Mutating a minibinder against a cyanobacterial CheW-like protein

The starting design is a 92-residue minibinder that lays its second helix across the strands of its target, a CheW-like domain-containing protein from Cyanophyceae. Along that helix, F71 and F78 rest on largely nonpolar patches, while E68 pairs with target R21 and R113. The binder's fourth strand and the loop before it make backbone hydrogen bonds to target L111 and R113. All structures and binding outcomes here come from a prediction model, not from experiments.

Target sequence: MPLLSPLRLRRLARQEQLRNRQTLITFQLGSYCFGLPVDRARRVFSWAEFQLAQEGGPQLLDTGRLLLGRGIPFQPEGVILLQPGSSEDGLSDQIDNPETGALPIPTQPLLRRLPSSQLQPLPSRYAAQARQRGIVQWIPPVEGQLPLLVFDPHLWPACS

Starting design: MSIEKVSENTWIYRLDGKEVLRIILKDGVVTIKRLEPVEPSMSSEELLEELKKAVKEAFADEGFSEDEGEFLAEQILFYQQQMARELRRARQ

Predicted complex (target, then binder):
Amino acid sequence: MPLLSPLRLRRLARQEQLRNRQTLITFQLGSYCFGLPVDRARRVFSWAEFQLAQEGGPQLLDTGRLLLGRGIPFQPEGVILLQPGSSEDGLSDQIDNPETGALPIPTQPLLRRLPSSQLQPLPSRYAAQARQRGIVQWIPPVEGQLPLLVFDPHLWPACS
Amino acid sequence: MSIEKVSENTWIYRLDGKEVLRIILKDGVVTIKRLEPVEPSMSSEELLEELKKAVKEAFADEGFSEDEGEFLAEQILFYQQQMARELRRARQ
């Protein structure tokens, strides 16, 4: 049995805590809060900054259609530029892949750091909708708070 | 430009000697409160790079990953740019 110093034990405990943490960019849309893993975002713009920077830029996505299955009108407040996914064939046009586009959001995004243990799998009744929308985990609603749905754009179906 | 921790959960972002934003980290959530608008003298890209450095230093004890620090710097720039735009319009 290896003996560990108190300093080494504190370091290992901190490393374990960091490994067991999920960090999300969160925003509200409709009756839900949505969370995007922070490593899925390449950059965040205000809507005004995104419009100033755009000439031939990334495709604007339909956030309501992708996350809720229906278009939801809103005035964008921010835009999340998504990280591109890996492609094995290397010939995929990233412009046609929703995971490489720009995701307009109706609220200012918030950084939220959570223990991974707070995130639960979705109830099995929602499995088909979850797969279609890339939703992988959630935090159920608690009194006075909206549910949090974690989504991964890399799991969105490819456009055809 | 500086980002300084002023209490257990609170940091202040200063630009040109003015307090521009209050940054609050509580229960794992970062929220930002607007204080005084300032027109920056450097470009947005230059300010972002300075913000990344300042965030890395100011939040070192919080265990932020590089992605978390970069997002926070971008969020601070987000608010800075909005406040500067509003200031310019108010002076027109």
């Amino acid at each position: 049995m290896p003996l560990l110093s108190p300093l080494r034990l504190r370091r290992l405990a901190r490393q374990e805590q960091l490994r067991n943490r999920q960090t999300l960019i969160t925003f509200q849309l409709g009756s839900y809060c949505f969370g995007l893993p922070v490593d899925r975002a390449r950059r965040v713009f205000s809507w005004a900054e995104f419009q100033l920077a755009q000439e031939g830029g990334p495709q604007l996505l339909d956030t309501g259609r992708l996350l809720l299955g229906r278009g939801i009108p809103f005035q964008p407040e921010g835009v999340i530029l998504l990280q591109p996914g890996s492609s094995e064939d290397g010939l995929s046009d990233q412009i046609d892949n929703p995971e490489t586009g720009a995701l307009p959001i109706p609220t200012q995004p918030l950084l939220r750091r959570l223990p991974s243990s707070q995130l639960q799998p979705l109830p099995s009744r929602y499995a088909a909708q979850a797969r279609q929308r890339g939703i992988v985990q959630w935090i159920p609603p608690v009194e006075g708070q909206l549910p949090l749905l974690v989504f991964d754009p890399h799991l969105w179906p490819a456009c055809s | 430009m500086s980002i300084e921790k002023v209490s257990e959960n609170t940091w202040i972002y200063r630009l040109d000697g003015k307090e521009v934003l209050r940054i609050i980290l509580k229960d794992g959530v970062v929220t930002i409160k607007r204080l005084e608008p300032v027109e920056p003298s450097m470009s947005s890209e230059e300010l972002l790079e300075e913000l990344k450095k300042a965030v890395k230093e100011a939040f070192a004890d919080e265990g932020f990953s590089e992605d978390e620090g970069e997002f926070l710097a971008e969020q601070i720039l987000f608010y800075q740019q909005q406040m500067a735009r509003e200031l310019r319009r108010a002076r027109q």

Each variant is built on and compared with the template, the best design so far. Residues belong to the binder unless marked as the target's.

Q: Loop residue G63 hydrogen-bonds through its backbone to target R21 and R113, and Q81 in the second helix bonds to target E49. Do the predictions argue against combining G63E and Q81D?

A: No, predicted binding improves. E63 forms a salt bridge with target R14 and touches target L18, while D81 hydrogen-bonds to target S46. An acid plausibly suits the arginine-rich surroundings of the loop, but either mutation could be responsible. Both enter the template.

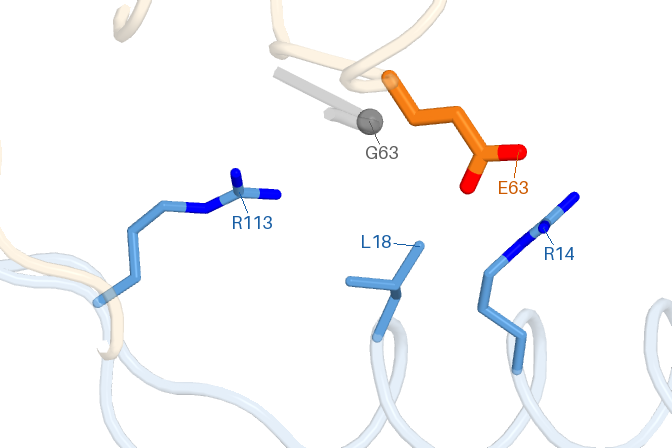
G63E near target R14, L18 and R113, with the old side chain gray, the new one orange and the target's residues blue. Dashes in these pictures mark polar contacts in a single prediction; the text counts only contacts that most of the models share.

Q: Strand residue V30 lies against target L111 and shares a backbone hydrogen bond with it. F71 sits among target I25, V38, V44, P109, L110 and L111. If we swap in V30N and F71Y, is the binder predicted to hold on any differently?

A: Yes, its predicted hold is far weaker, and the model cannot place it reliably. Both mutations put polar groups against nonpolar surface, which may be costly, though their effects cannot be separated. The template stays.

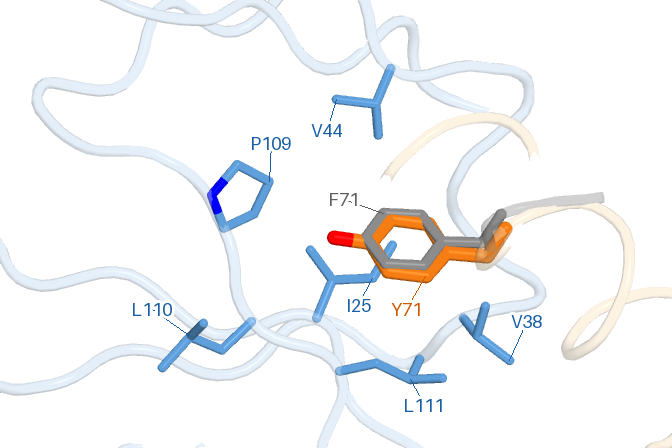
F71Y among target I25, V38, V44, P109, L110 and L111.

Q: In the second helix, Q75 hydrogen-bonds to the backbone of target P109. In which direction does Q75V shift predicted affinity?

A: Sharply downward. Valine cannot make that bond and only grazes the proline, which F71 also stops touching. A new bond from Q82 to target E77 does not compensate. The glutamine probably helps fix the helix in position, and it is kept.

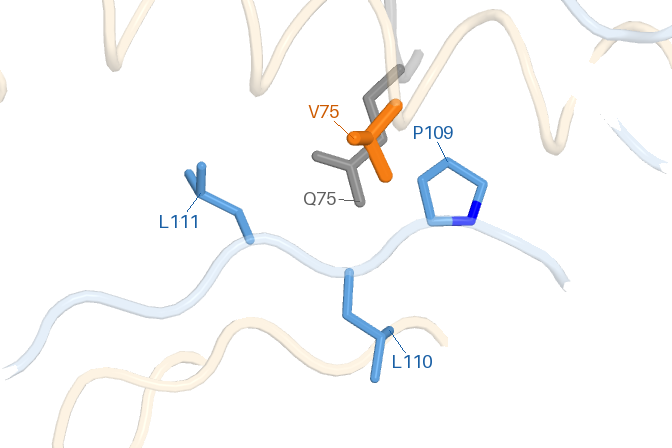
Q75V beside target P109, L110 and L111.

Q: E74, also in the second helix, lies against target R43 and hydrogen-bonds to the backbone of target V44. How does predicted affinity change with E74W?

A: It rises. The tryptophan gives up the hydrogen bond but spreads over target A41, R42, R43 and V44. Its broad ring likely buries more surface, enough to outweigh D67 now lying near the like-charged target D39. W74 joins the template.

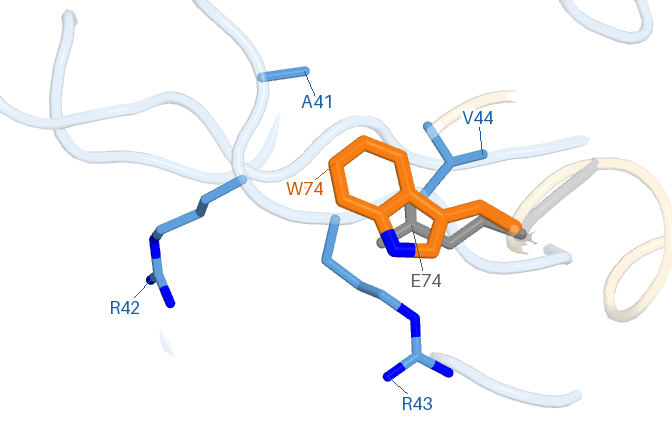
E74W beside target A41, R42, R43 and V44.

Q: L25, in the third strand, only brushes target R113, and V29, in the fourth, rests on target R112. What happens to predicted binding with L25Q and V29A?

A: It stays about the same. Q25 gains a hydrogen bond to target R113, while A29 makes only faint contact with target L111 and R112. A gain may offset a loss, or neither may matter much. Neither mutation is kept.

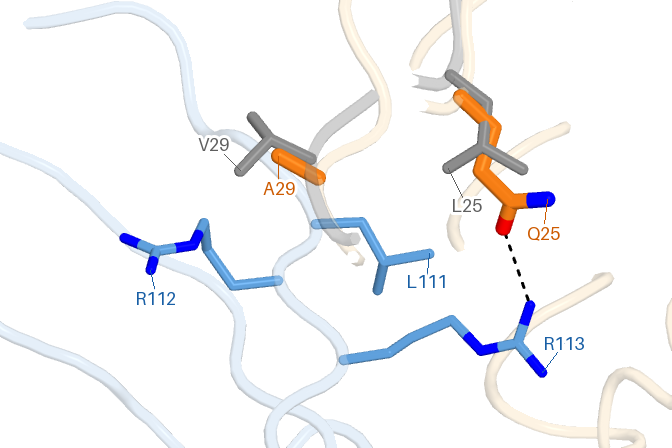
V29A and L25Q near target L111, R112 and R113.

Q: E63 has its salt bridge to target R14, and W74 covers target A41 through V44. Going by the predictions, should E63G with W74Y be avoided?

A: Yes, predicted binding drops steeply. Glycine loses the salt bridge. Tyrosine still touches target R43 and V44 and bonds to the backbone of target R42, but it misses target A41. The lost charge pair and the smaller ring could both contribute. The template is unchanged.

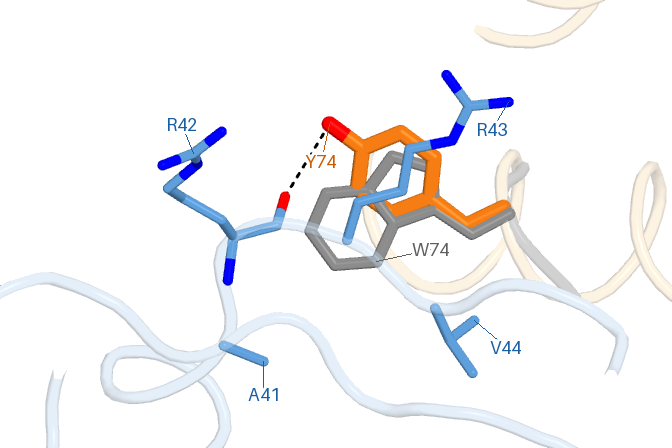
W74Y beside target A41, R42, R43 and V44.

Q: L48, in the first helix, lies just within reach of target R43, and E63 pairs with target R14. If we swap in L48R and E63M, does the modelled hold change?

A: Yes, the modelled hold is much weaker. R48 brings a positive charge close to target R43, and M63 touches target R14 without matching its charge. D81 also loses its bond to target S46. Added repulsion and lost attraction are both plausible causes, and the variant is dropped.

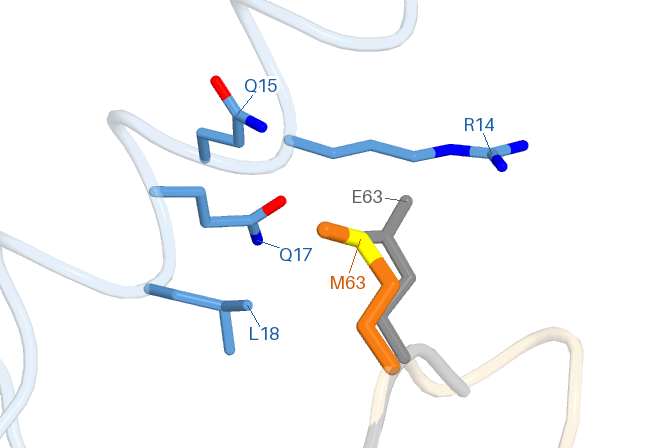
E63M near target R14, Q15, Q17 and L18.

Q: F78, in the second helix, contacts target V44, F45, S46, E77, G78, Q108 and P109, while E63 pairs with target R14. Which way do E63W and F78Y together move predicted affinity?

A: Downward. W63 leans on target R14 with no salt bridge. Y78 bonds to the backbone of target E77 but leaves target V44 and G78, and the bond from D81 to target S46 disappears. The hydroxyl may shift the ring, though the lost acid could equally explain the decline. Neither is carried forward.

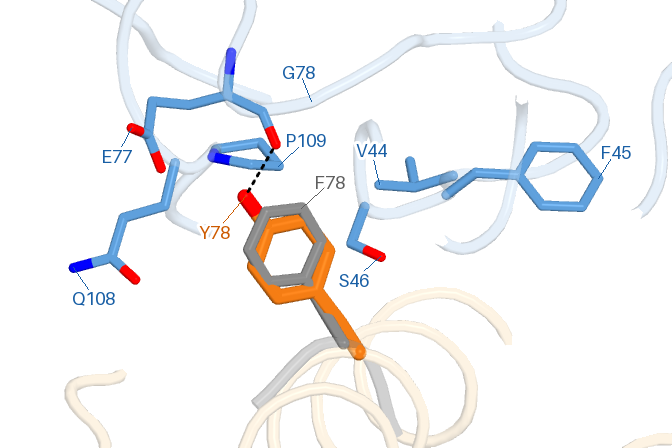
F78Y among target V44, F45, S46, E77, G78, Q108 and P109.

Q: F71 occupies the nonpolar pocket lined by target I25, V38, V44, P109, L110 and L111. What change in predicted affinity follows from F71L?

A: It falls a long way. Leucine keeps target I25, V38 and L111 but no longer reaches the rest, and F78 loses touch with target V44. Being hydrophobic is apparently not enough, and the pocket seems to need the reach of a flat ring. F71 stays.

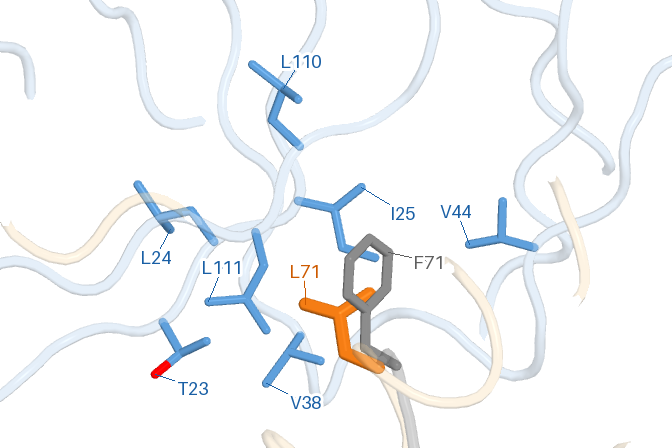
F71L among target T23, L24, I25, V38, V44, L110 and L111.

Q: D27, in the loop before the fourth strand, has only glancing contact with target R113. What happens to binding in the D27E variant?

A: It likely stays put. The longer acid still only skims that arginine, so this position probably contributes little with either residue. The template keeps D27.

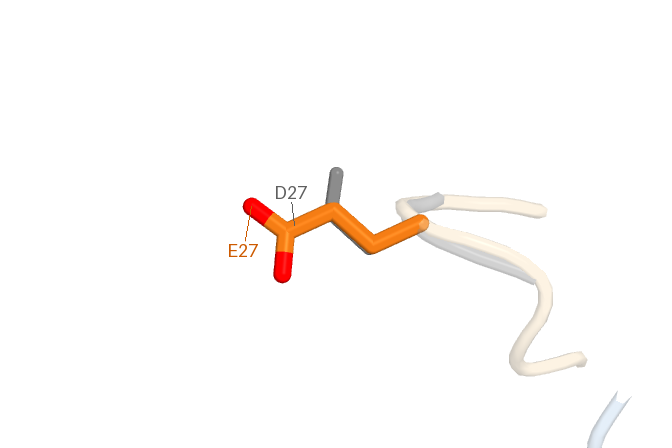
D27E, with no target residue close enough to be drawn.

Q: With E63 paired to target R14 and W74 lying over target A41 through V44, do the predictions advise against E63G plus W74H?

A: Yes, predicted binding is far weaker. G63 makes a backbone bond to target R21 in place of the salt bridge, and histidine contacts only target R43. E45 also loses its salt bridge to that arginine. A small ring probably covers this patch poorly, but its effect is again mixed with that of losing E63. The template stands.

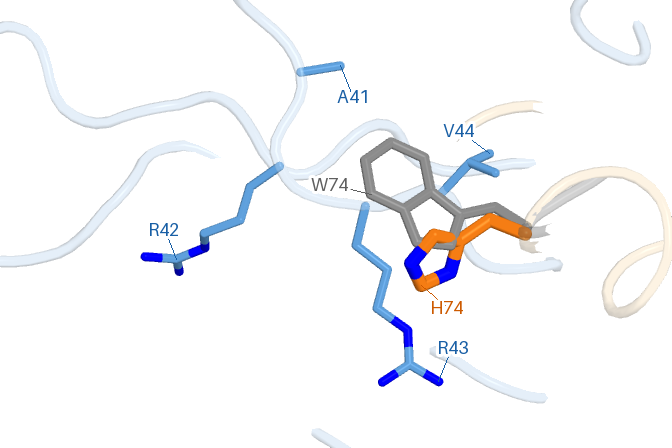
W74H beside target A41, R42, R43 and V44.

Q: E45, in the first helix, forms a salt bridge with target R43. E68 pairs with target R21 and R113 and hydrogen-bonds to target T23. If we swap in E45V and E68Q, is the expected hold any different?

A: Yes, it is expected to be far weaker, and no dependable binding arrangement emerges. Both mutations remove acids that face arginines, suggesting that charge matching matters, without showing which acid matters more. Both glutamates remain.

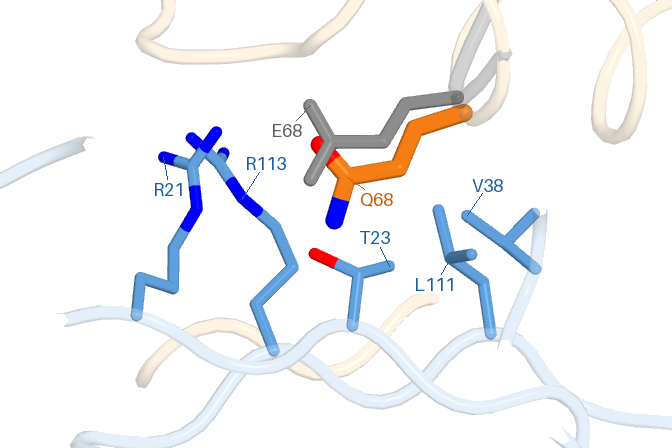
E68Q near target R21, T23, V38, L111 and R113, with the variant laid onto the earlier design's pose.

Q: In the fourth strand, V29 rests on target R112, and V30 touches target L111 and bonds to it backbone to backbone. In which direction do V29I and V30Q shift predicted affinity?

A: Upward. I29 stays against target R112, and Q30 both touches target L111 and bonds to its backbone, while Y79 loses a hydrogen bond to target Q108. The longer side chains may fit this strand edge more closely, though the contacts change too little to explain the gain. Both enter the template.

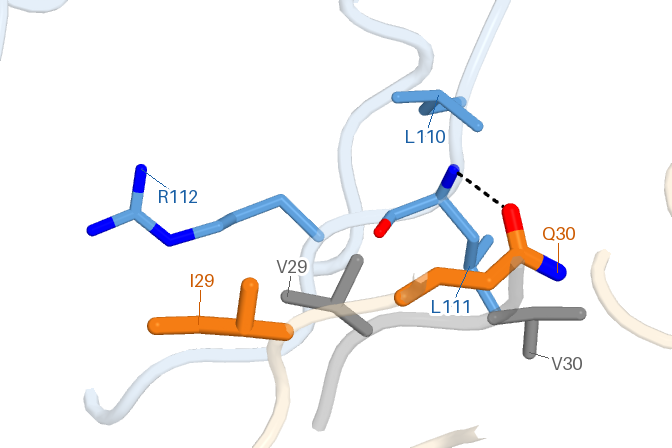
V30Q and V29I beside target L110, L111 and R112.

Q: Q30 now lies along target L111 and hydrogen-bonds to its backbone. How does predicted affinity respond to Q30A?

A: It falls. Alanine still touches target L111 and bonds to it through the backbone, and Y79 regains its bond to target Q108. With I29 held constant, the decline suggests that the glutamine side chain adds something beyond strand pairing. Q30 is kept.

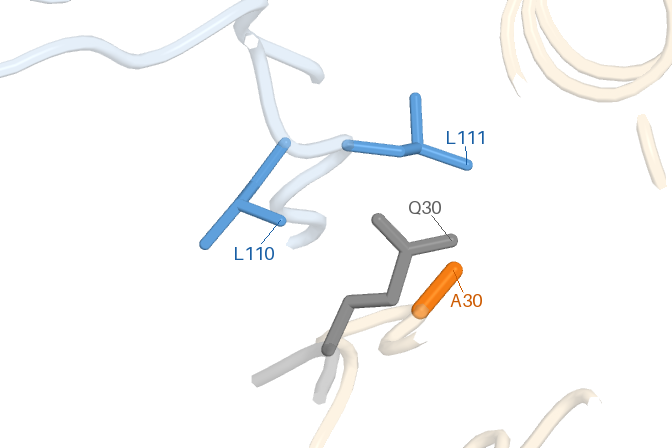
Q30A beside target L110 and L111.

Q: F71 still sits between target I25, V38, V44, P109, L110 and L111. What happens to binding in the F71W variant?

A: It likely goes down a great deal. Tryptophan keeps most of those neighbors but loses target L110. W74 also leaves target A41 and V44, and F64 leaves target L111. The larger ring seems to pry nearby contacts apart, so F71 remains.

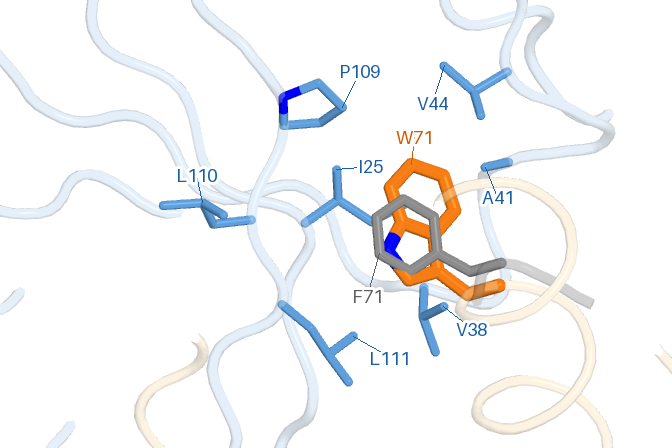
F71W among target I25, V38, A41, V44, P109, L110 and L111.

Q: W74 spans target A41 through V44, and Y79, further along the helix, rests against target Q108. On predicted binding, should W74Y with Y79D be avoided?

A: Yes, predicted binding drops sharply, and the binder's placement becomes uncertain. Shrinking one ring and replacing another with a short acid probably removes useful packing, though neither can be blamed individually. The variant is discarded.

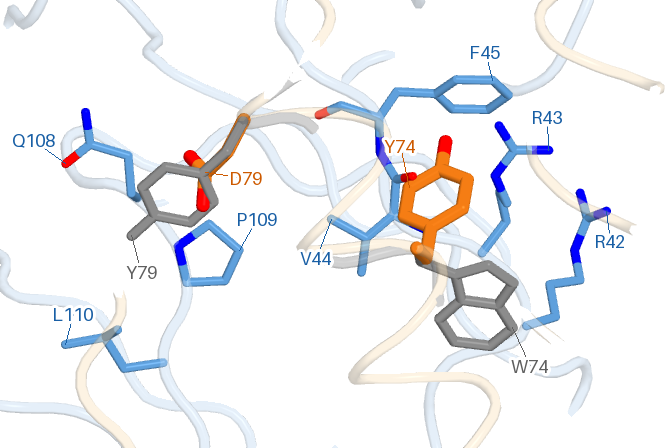
W74Y and Y79D near target R42, R43, V44, F45, Q108, P109 and L110, with the variant laid onto the earlier design's pose.

The best design overall carries V29I, V30Q, G63E, E74W and Q81D. It is predicted to bind far better than the starting design, and its interface is modelled with confidence.

Final design: MSIEKVSENTWIYRLDGKEVLRIILKDGIQTIKRLEPVEPSMSSEELLEELKKAVKEAFADEEFSEDEGEFLAWQILFYQDQMARELRRARQ

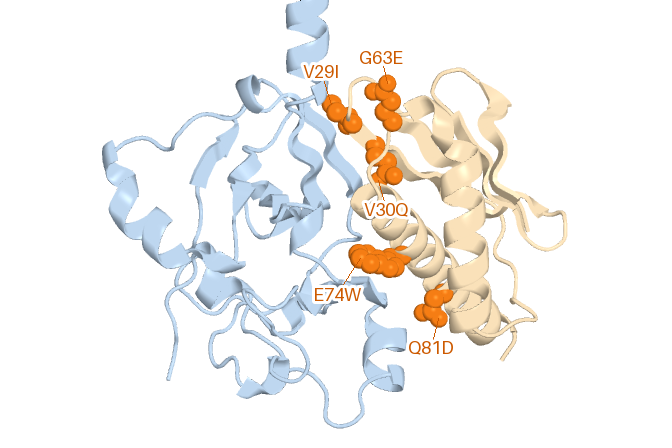
The whole final complex, with the target pale blue, the binder pale orange and side chains that differ from the start as orange spheres.

For this target, the predictions favor a helix bearing well-fitted aromatic rings. Position 71 wants phenylalanine in the pocket around target I25, V44 and L111, where leucine appears too small and tryptophan too large. Position 74 favors tryptophan across target A41 through V44, and position 75 favors glutamine to reach the backbone of target P109. F78 and Y79 extend the contact toward target Q108, although neither is tested alone. Beside the helix, the favored strand pairs with target L111 and carries I29 and Q30, with glutamine preferred over alanine at 30.

Around this core, the predictions lean toward acids facing the target's arginines, such as E68 against target R113, along with D81 bonding to target S46. Every variant that removes E45, E63 or E68 fares worse, but each carries another mutation, and neither E45 nor E63 shows a clear contact in the final model. The changes to avoid, as far as these predictions go, are resizing the ring at 71, removing the hydrogen bond at 75 and, less certainly, shrinking the ring at 74, stripping those acids or placing a positive charge near target R43.